# A Helical Minibinder Against a Bacterial Dinitrogenase Iron-Molybdenum Cofactor Protein

The starting design, an 84-residue minibinder with three helices, lay against a bacterial dinitrogenase iron-molybdenum cofactor protein mainly through its second and third helices.

Target sequence: MKAAIATEGSRVAQHFGRCPHFTIVEIEGGSVISQERVVNPRAGPGSLPQFLKSQGIGLIICGGMGERAQVFFKQMGIDIILGVTGTIDEVVDNLTAGKLSGGKSLCPKGGGETVEPCDGKEER

Starting binder sequence: GPEELERRFDEARREVYRLLREYREAGEDGRRMVELYEKLYRALMRMADLIGEFARESGDEEKREEMERKFREANQETNDEVFG

Structure prediction before any mutation:
């Protein structure tokens, strides 16, 4: 299966659509078959959903994503794990070990326990 | 000619903004959202293709840059709406 991890530097990016890179990882039998970092292709016409589809992505991993975007990608048949933090290496290790679990979106527009500075918030 | 390419570009651009309004009005209707996104994608592709055709038929760099700016604006607004 293939996953796209929203990437900023060496860490999971907080916002799926605005991240500078994606880490595309393919996992089979608990092993990483391939892992590559790619530039977010947002410069082309409506390009991110078409890019993800063309790569055969079945899973998105990120800190946050707006609720409407979540509905959109689920309708496209792409699963989503939200509320993920840490380094890309940590996330890949957890994913291969079957230990990666979701949480509430960290994106302010998506709501949740952690909120970006530009939006309303809940205190934890 | 170049003028016809400009008219078709403007038409595709108006279509993008019309579709963006419909996308906003779709709420969380996933099937409608994906359907509208597919139409948005095609309209944006038409804009990009027409810029290429214009560049091949005209040496008007100022107009080409204006068309590219308008494309980037429409594409950015689409990305903001879909991913926002």
């Amino acid at each position: 299966m293939k996953a796209a991890i929203a990437t900023e530097g060496s860490r999971v990016a907080q916002h799926f659509g605005r991240c500078p890179h994606f880490t595309i990882v393919e996992i089979e039998g608990g092993s990483v078959i391939s892992q590559e970092r790619v530039v977010n292709p947002r410069a082309g016409p409506g390009s991110l959903p078409q890019f993800l589809k063309s790569q055969g992505i079945g899973l998105i991993i990120c800190g946050g994503m707006g609720e409407r975007a979540q509905v959109f990608f689920k309708q496209m048949g792409i699963d989503i794990i939200l509320g993920v933090t840490g380094t890309i290496d940590e996330v890949v290790d957890n994913l291969t070990a079957g230990k990666l679990s979701g949480g509430k979106s960290l994106c302010p527009k998506g709501g949740g326990e952690t909120v970006e500075p530009c939006d309303g918030k809940e205190e934890r | 000619g170049p003028e016809e390419l400009e008219r078709r570009f403007d038409e595709a651009r108006r279509e993008v903004y019309r579709l963006l309004r419909e996308y906003r009005e779709a709420g969380e209707d996933g099937r409608r959202m994906v359907e509208l996104y597919e139409k948005l994608y095609r309209a944006l592709m038409r804009m990009a293709d027409l810029i290429g055709e214009f560049a091949r038929e005209s040496g008007d760099e100022e107009k080409r840059e204006e068309m590219e700016r308008k494309f980037r604006e429409a594409n950015q607004e689409t990305n903001d709406e879909v991913f926002g």

The binder's Y23, M33, V34 and V82 gathered around the target helix bearing R68 and F72. Its Y41, L44, M45 and F71 surrounded P45 in a target loop, while its N75 hydrogen-bonded to that loop's backbone. All structures and outcomes described here were computed rather than measured. Each mutant was built on the running best, initially the starting design, and compared with it.

## The target helix and the proline loop

In the first mutant, E28T+M45K, the binder's loop residue E28 had touched target V71 near the like-charged target E67, and M45 had rested on target P45. The predicted binding outlook was neutral, and neither change was kept. Both new side chains preserved the packing, and removing the apparent repulsion brought no evident benefit in this pairing.

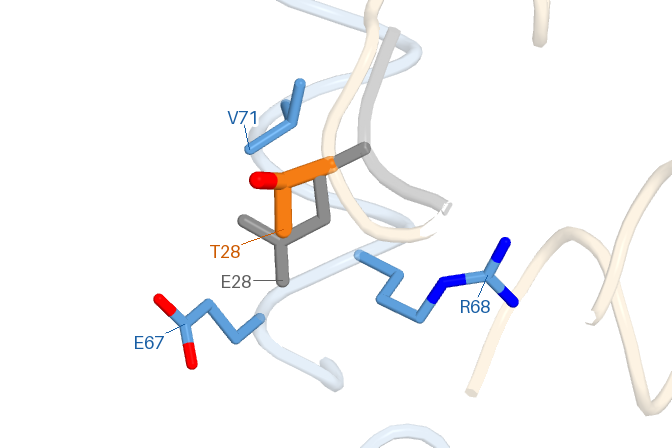
E28T beside target E67, R68 and V71, with the old side chain gray, the new one orange and target residues blue. These views use one predicted model apiece and draw its polar contacts as dashes; the text counts only contacts that most of the models share.

M33Y+E38P altered helix 2, where M33 had packed against target R68 and F72 and E38 had made no lasting contact. Carrying both, the binder formed a far weaker predicted interaction, and the pair was dropped. No reliable bound arrangement emerged. Tyrosine may have crowded the interface, or proline may have disrupted the helix.

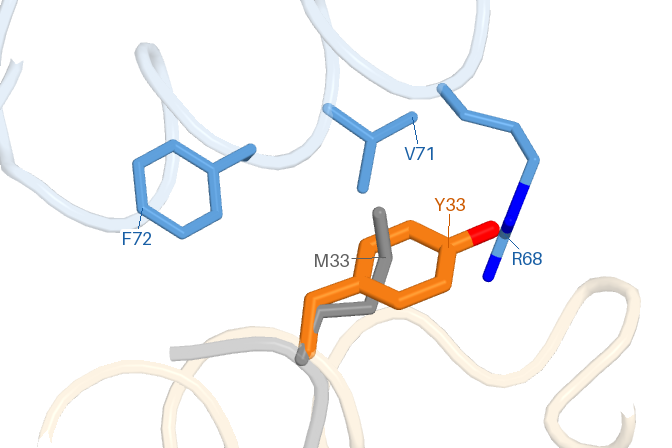
M33Y laid onto the earlier design's pose, with target R68, V71 and F72.

A48W enlarged a helix 2 residue that had no steady contact with the target. With this change, the binder was expected to bind more avidly, and it became the running best. W48 reached target P45, probably offering the proline ring a broad aromatic face. This apparently outweighed small losses nearby, including N75's hydrogen bond to target A43.

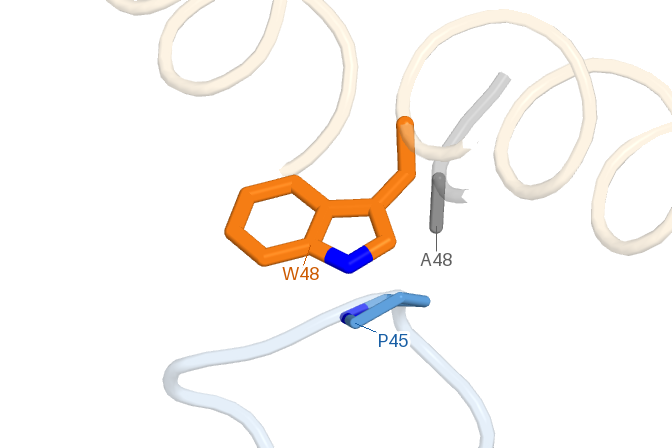
A48W beside target P45.

E81Q neutralized a helix 3 residue that had formed a salt bridge with target R68. It had essentially no effect on predicted binding and was not kept. Glutamine only grazed the arginine, suggesting that the bridge contributed little, as is common where water competes for charged groups.

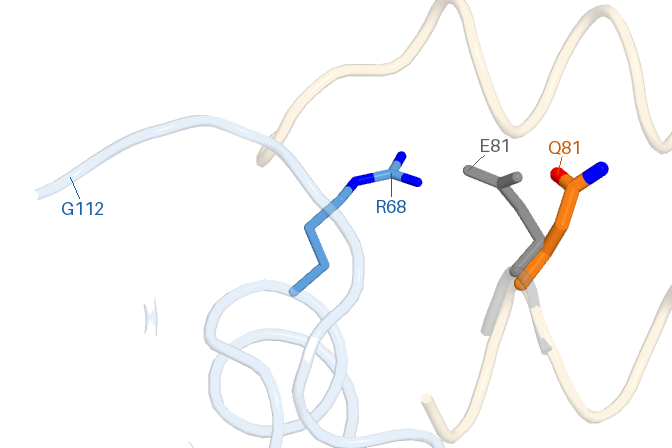
E81Q with target R68 and G112.

V82A shortened the next residue, which had leaned on target F72. The computed outlook was neutral, so valine stayed. Alanine lost that packing and just brushed target A69; perhaps the binder's other residues covered the phenylalanine well enough.

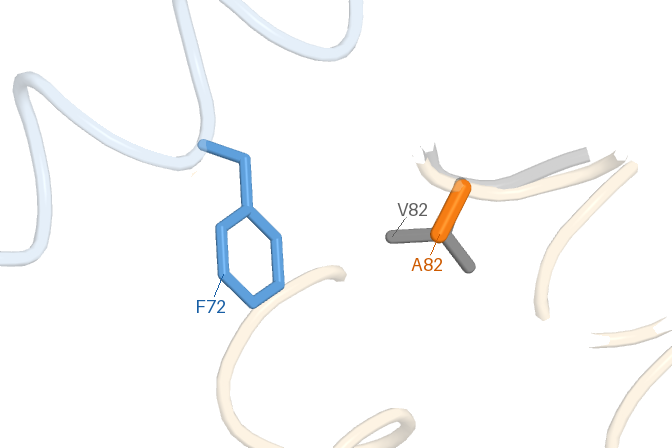
V82A beside target F72.

G30N+M33R changed helix 2 where G30 had skimmed target V71 and Q75 and M33 had lain against target R68 and F72. The modelled interaction was far weaker than that of the running best, and the mutant was discarded. Its placement was uncertain. The new arginine may have repelled target R68, or asparagine may have lacked room.

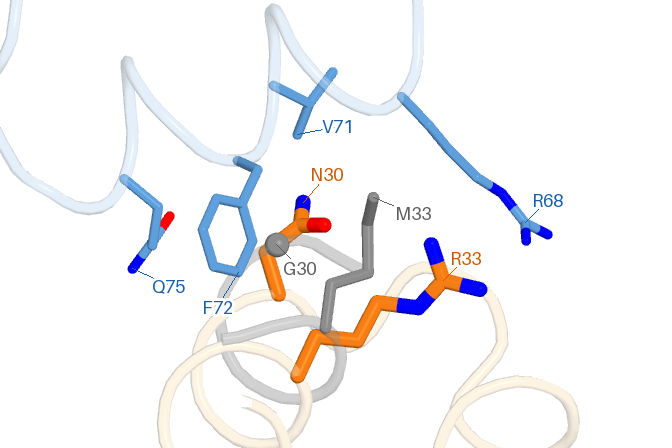
G30N+M33R with target R68, V71, F72 and Q75.

## The flanks and the face of helix 2

In Y23M+G84M, Y23 of helix 1 had packed against target R68, while the terminal G84 had lightly touched target G66 and K109. This binder was expected to bind far less avidly and was set aside. M23 kept a backbone hydrogen bond to target R68 but lost the packing, and M84 settled on target G17 and R18. Losing the aromatic ring may have mattered, but the changes were not separated, and other contacts also disappeared, including D80's salt bridge to target R42.

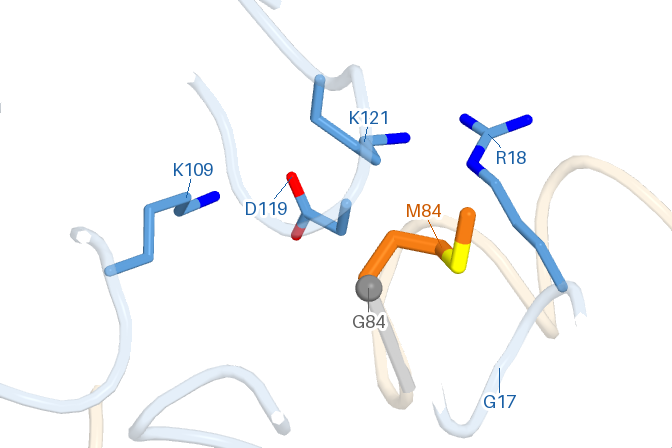
G84M with target G17, R18, K109, D119 and K121.

Y37L+E81W replaced the helix 2 tyrosine lying on target P49 and F72, along with the glutamate paired with target R68. It greatly weakened predicted binding and was not kept. No dependable complex was obtained. Since E81Q had shown the salt bridge to be dispensable, the lost tyrosine or the added bulk of tryptophan seemed the likelier cause.

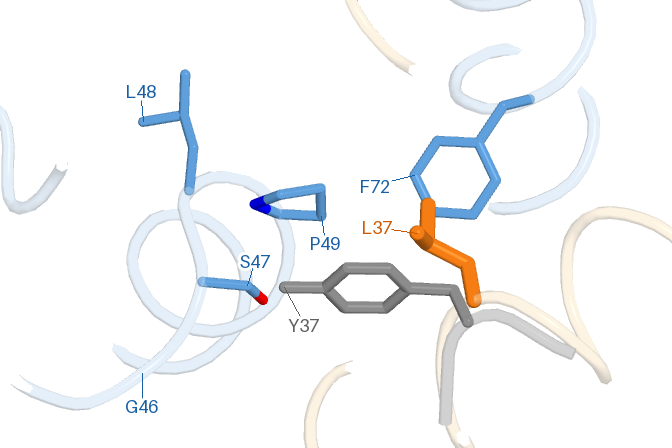
Y37L with target G46, S47, L48, P49 and F72.

Q76R added a positive charge to helix 3, where glutamine had scarcely reached target R42. The predicted outlook was neutral, and Q76 remained. Arginine found no steady partner, and D80's salt bridge to target R42 vanished, suggesting that this bridge also mattered little.

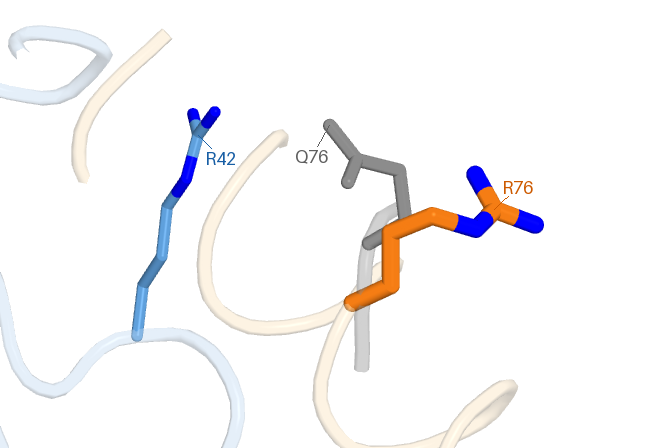
Q76R beside target R42.

V34A+Y41I reduced two helix 2 side chains: V34 had contacted target F72, Q75 and M76, and Y41 by then rested on target S47. Carrying these changes, the binder formed a weaker predicted interaction, and the running best stood. I41 packed against target P45 and G46, but A34 only grazed target Q75, and M33 slipped off target F72. Thinner hydrophobic cover on the target helix was a plausible cause, though either change could have contributed.

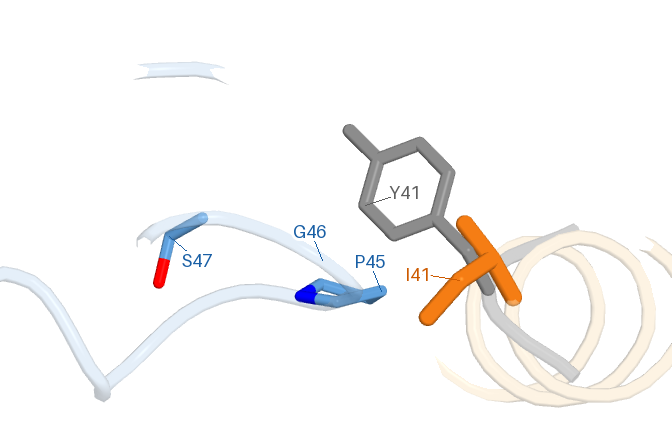
Y41I with target P45, G46 and S47.

M33F put an aromatic ring where methionine had met target R68 and F72. The binder was expected to bind less avidly, so methionine stayed. F33 touched target R68 and V71 but missed F72, and the binder's V34 lost target M76. A rigid ring probably fitted this site less well than a flexible chain.

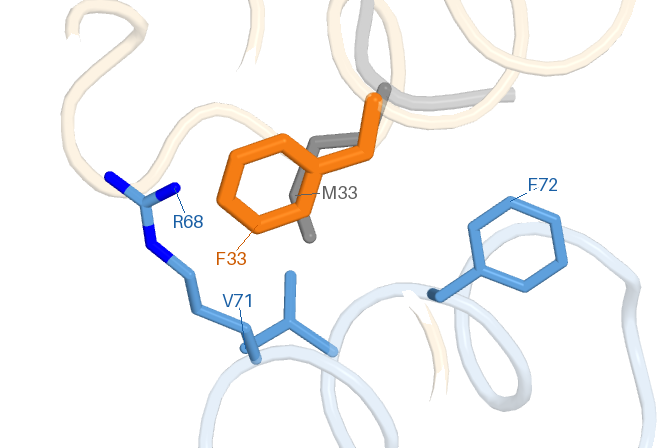
M33F with target R68, V71 and F72.

## The end of helix 3 and the start of helix 2

N79Y+G84N changed two lightly engaged residues, N79 near target R42 and G84 near target G66 and K109. The pair improved predicted binding and joined A48W in the running best. Y79 packed against target G17, R42 and L48, and hydrogen-bonded to target N40 and the G17 backbone. N84 also touched target G17. Tyrosine's combination of ring and hydroxyl could explain the gain, but neither change was tested alone.

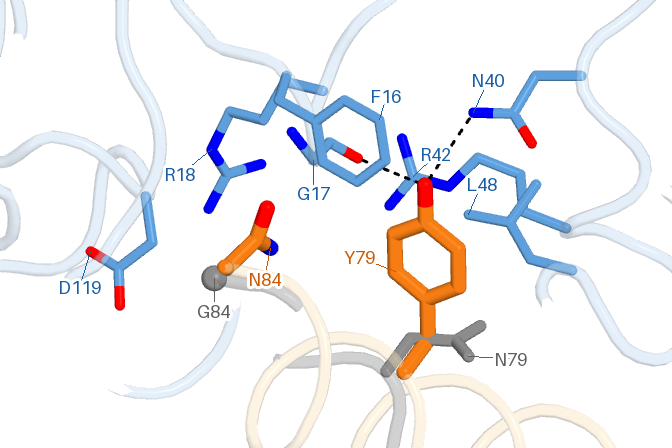
N79Y+G84N with target F16, G17, R18, N40, R42 and L48.

R31E reversed the charge of a helix 2 residue that had just brushed target Q75. The computed outlook was neutral, and the change was not adopted. Glutamate made the same glancing contact, probably too peripheral for charge to matter.

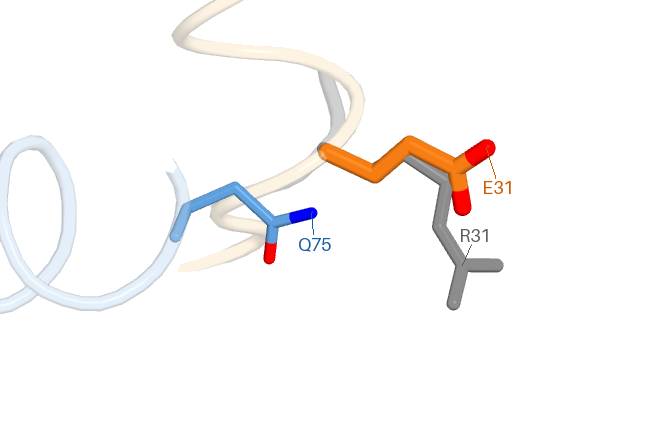
R31E beside target Q75.

M33K+Q76N replaced the methionine on target R68 and F72 and the glutamine at the fringe of target R42. The modelled interaction was far weaker than that of the running best, and both changes were dropped. The binder could not be placed reliably, so contacts offered no explanation.

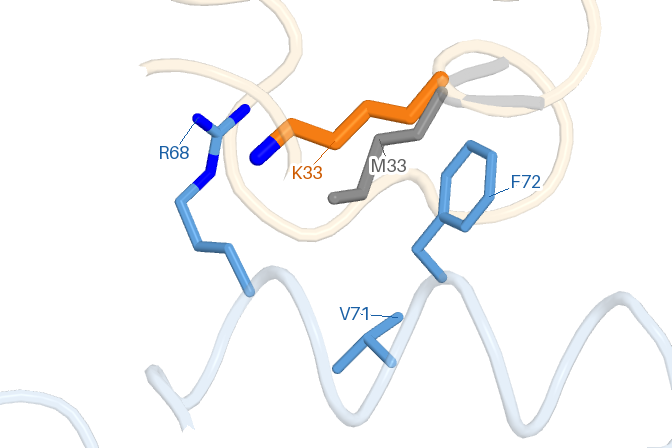
M33K from the double mutant, laid onto the earlier design's pose, with target R68, V71 and F72.

M33K was then made alone, at the same contact with target R68 and F72. This binder was also expected to bind far less avidly and was rejected. Again no trustworthy arrangement emerged, so lysine sufficed for the loss. Though flexible like methionine, it presumably brought an unwelcome positive charge to a hydrophobic patch beside an arginine.

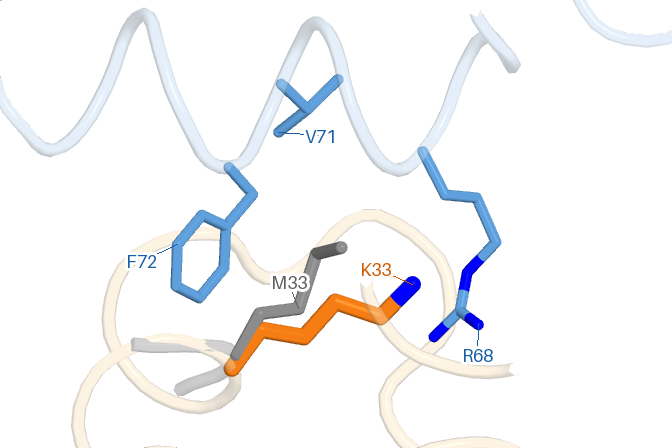
M33K alone, laid onto the earlier design's pose, with target R68, V71 and F72.

## Helix 3 along the proline loop

T78Y enlarged a helix 3 residue that had lacked a steady target partner. It improved predicted binding and was carried into the running best. Y78 lay against target G46, where the absence of a side chain probably let the ring approach the backbone. The binder's Y37 also exchanged a hydrogen bond with target S47 for bonds to target Q50 and the G46 backbone, so part of the benefit may have been indirect.

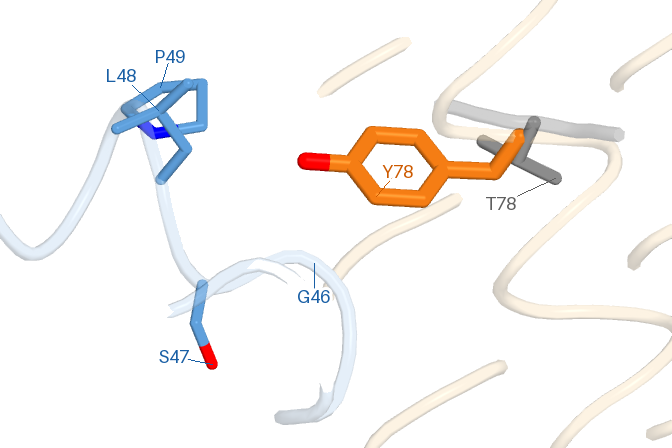
T78Y with target G46, S47, L48 and P49.

In F71R+N75R, F71 had packed against target P45, and N75 had hydrogen-bonded to the backbone of target R42, A43, G44 and G46. The predicted outlook was strongly negative, and the pair was not kept. R75 retained those bonds except the one to target A43, but R71 hardly reached target P45, and the binder's L44 and Y78 lost their hold on the loop. The long, charged side chains probably disturbed its close packing, though their separate effects were unknown.

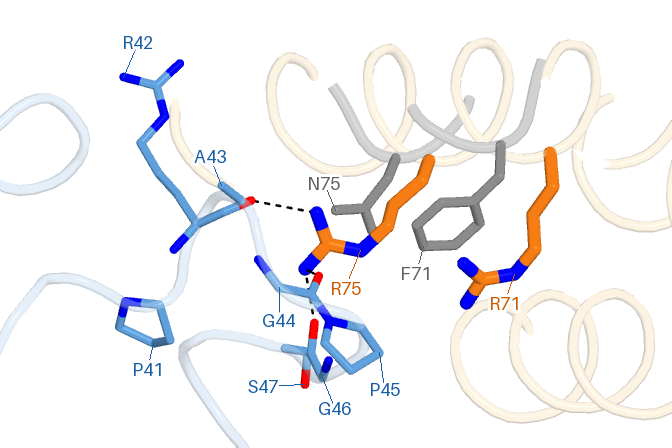
F71R+N75R with target P41, R42, A43, G44, P45, G46 and S47.

## The whole interface

The best design overall carried A48W+T78Y+N79Y+G84N. Its interface was modelled with confidence, and its predicted binding was far better than that of the starting design.

Final binder sequence: GPEELERRFDEARREVYRLLREYREAGEDGRRMVELYEKLYRALMRMWDLIGEFARESGDEEKREEMERKFREANQEYYDEVFN

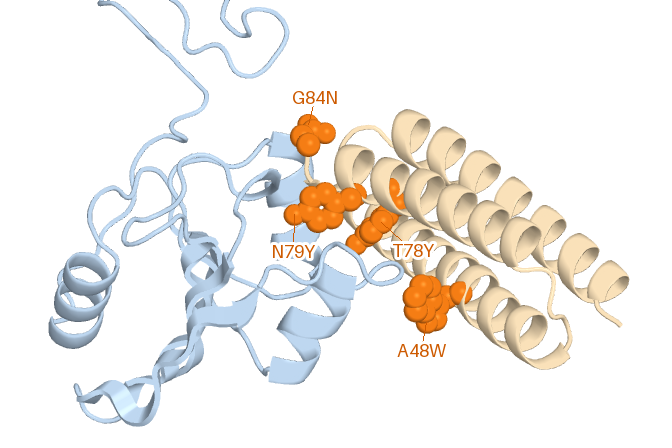
The final complex, with the target pale blue, the binder pale orange and side chains that differ from the start as orange spheres.

Against the target helix bearing R68 and F72, the predictions favored a flexible, uncharged methionine at binder position 33. Around target P45 and G46, they favored large aromatic side chains, W48 and Y78, where smaller ones had made no steady contact. They also favored Y79 together with N84 near target G17.

Keeping the binder's aromatic Y23, Y37, Y41 and F71, hydrophobic V34 and backbone-bonding N75 appeared prudent, although that evidence came only from paired changes. Adjusting peripheral charges offered no predicted gain. The choices to avoid were a positive charge or an aromatic ring at position 33, paired arginines against the proline loop and, less certainly, proline within helix 2.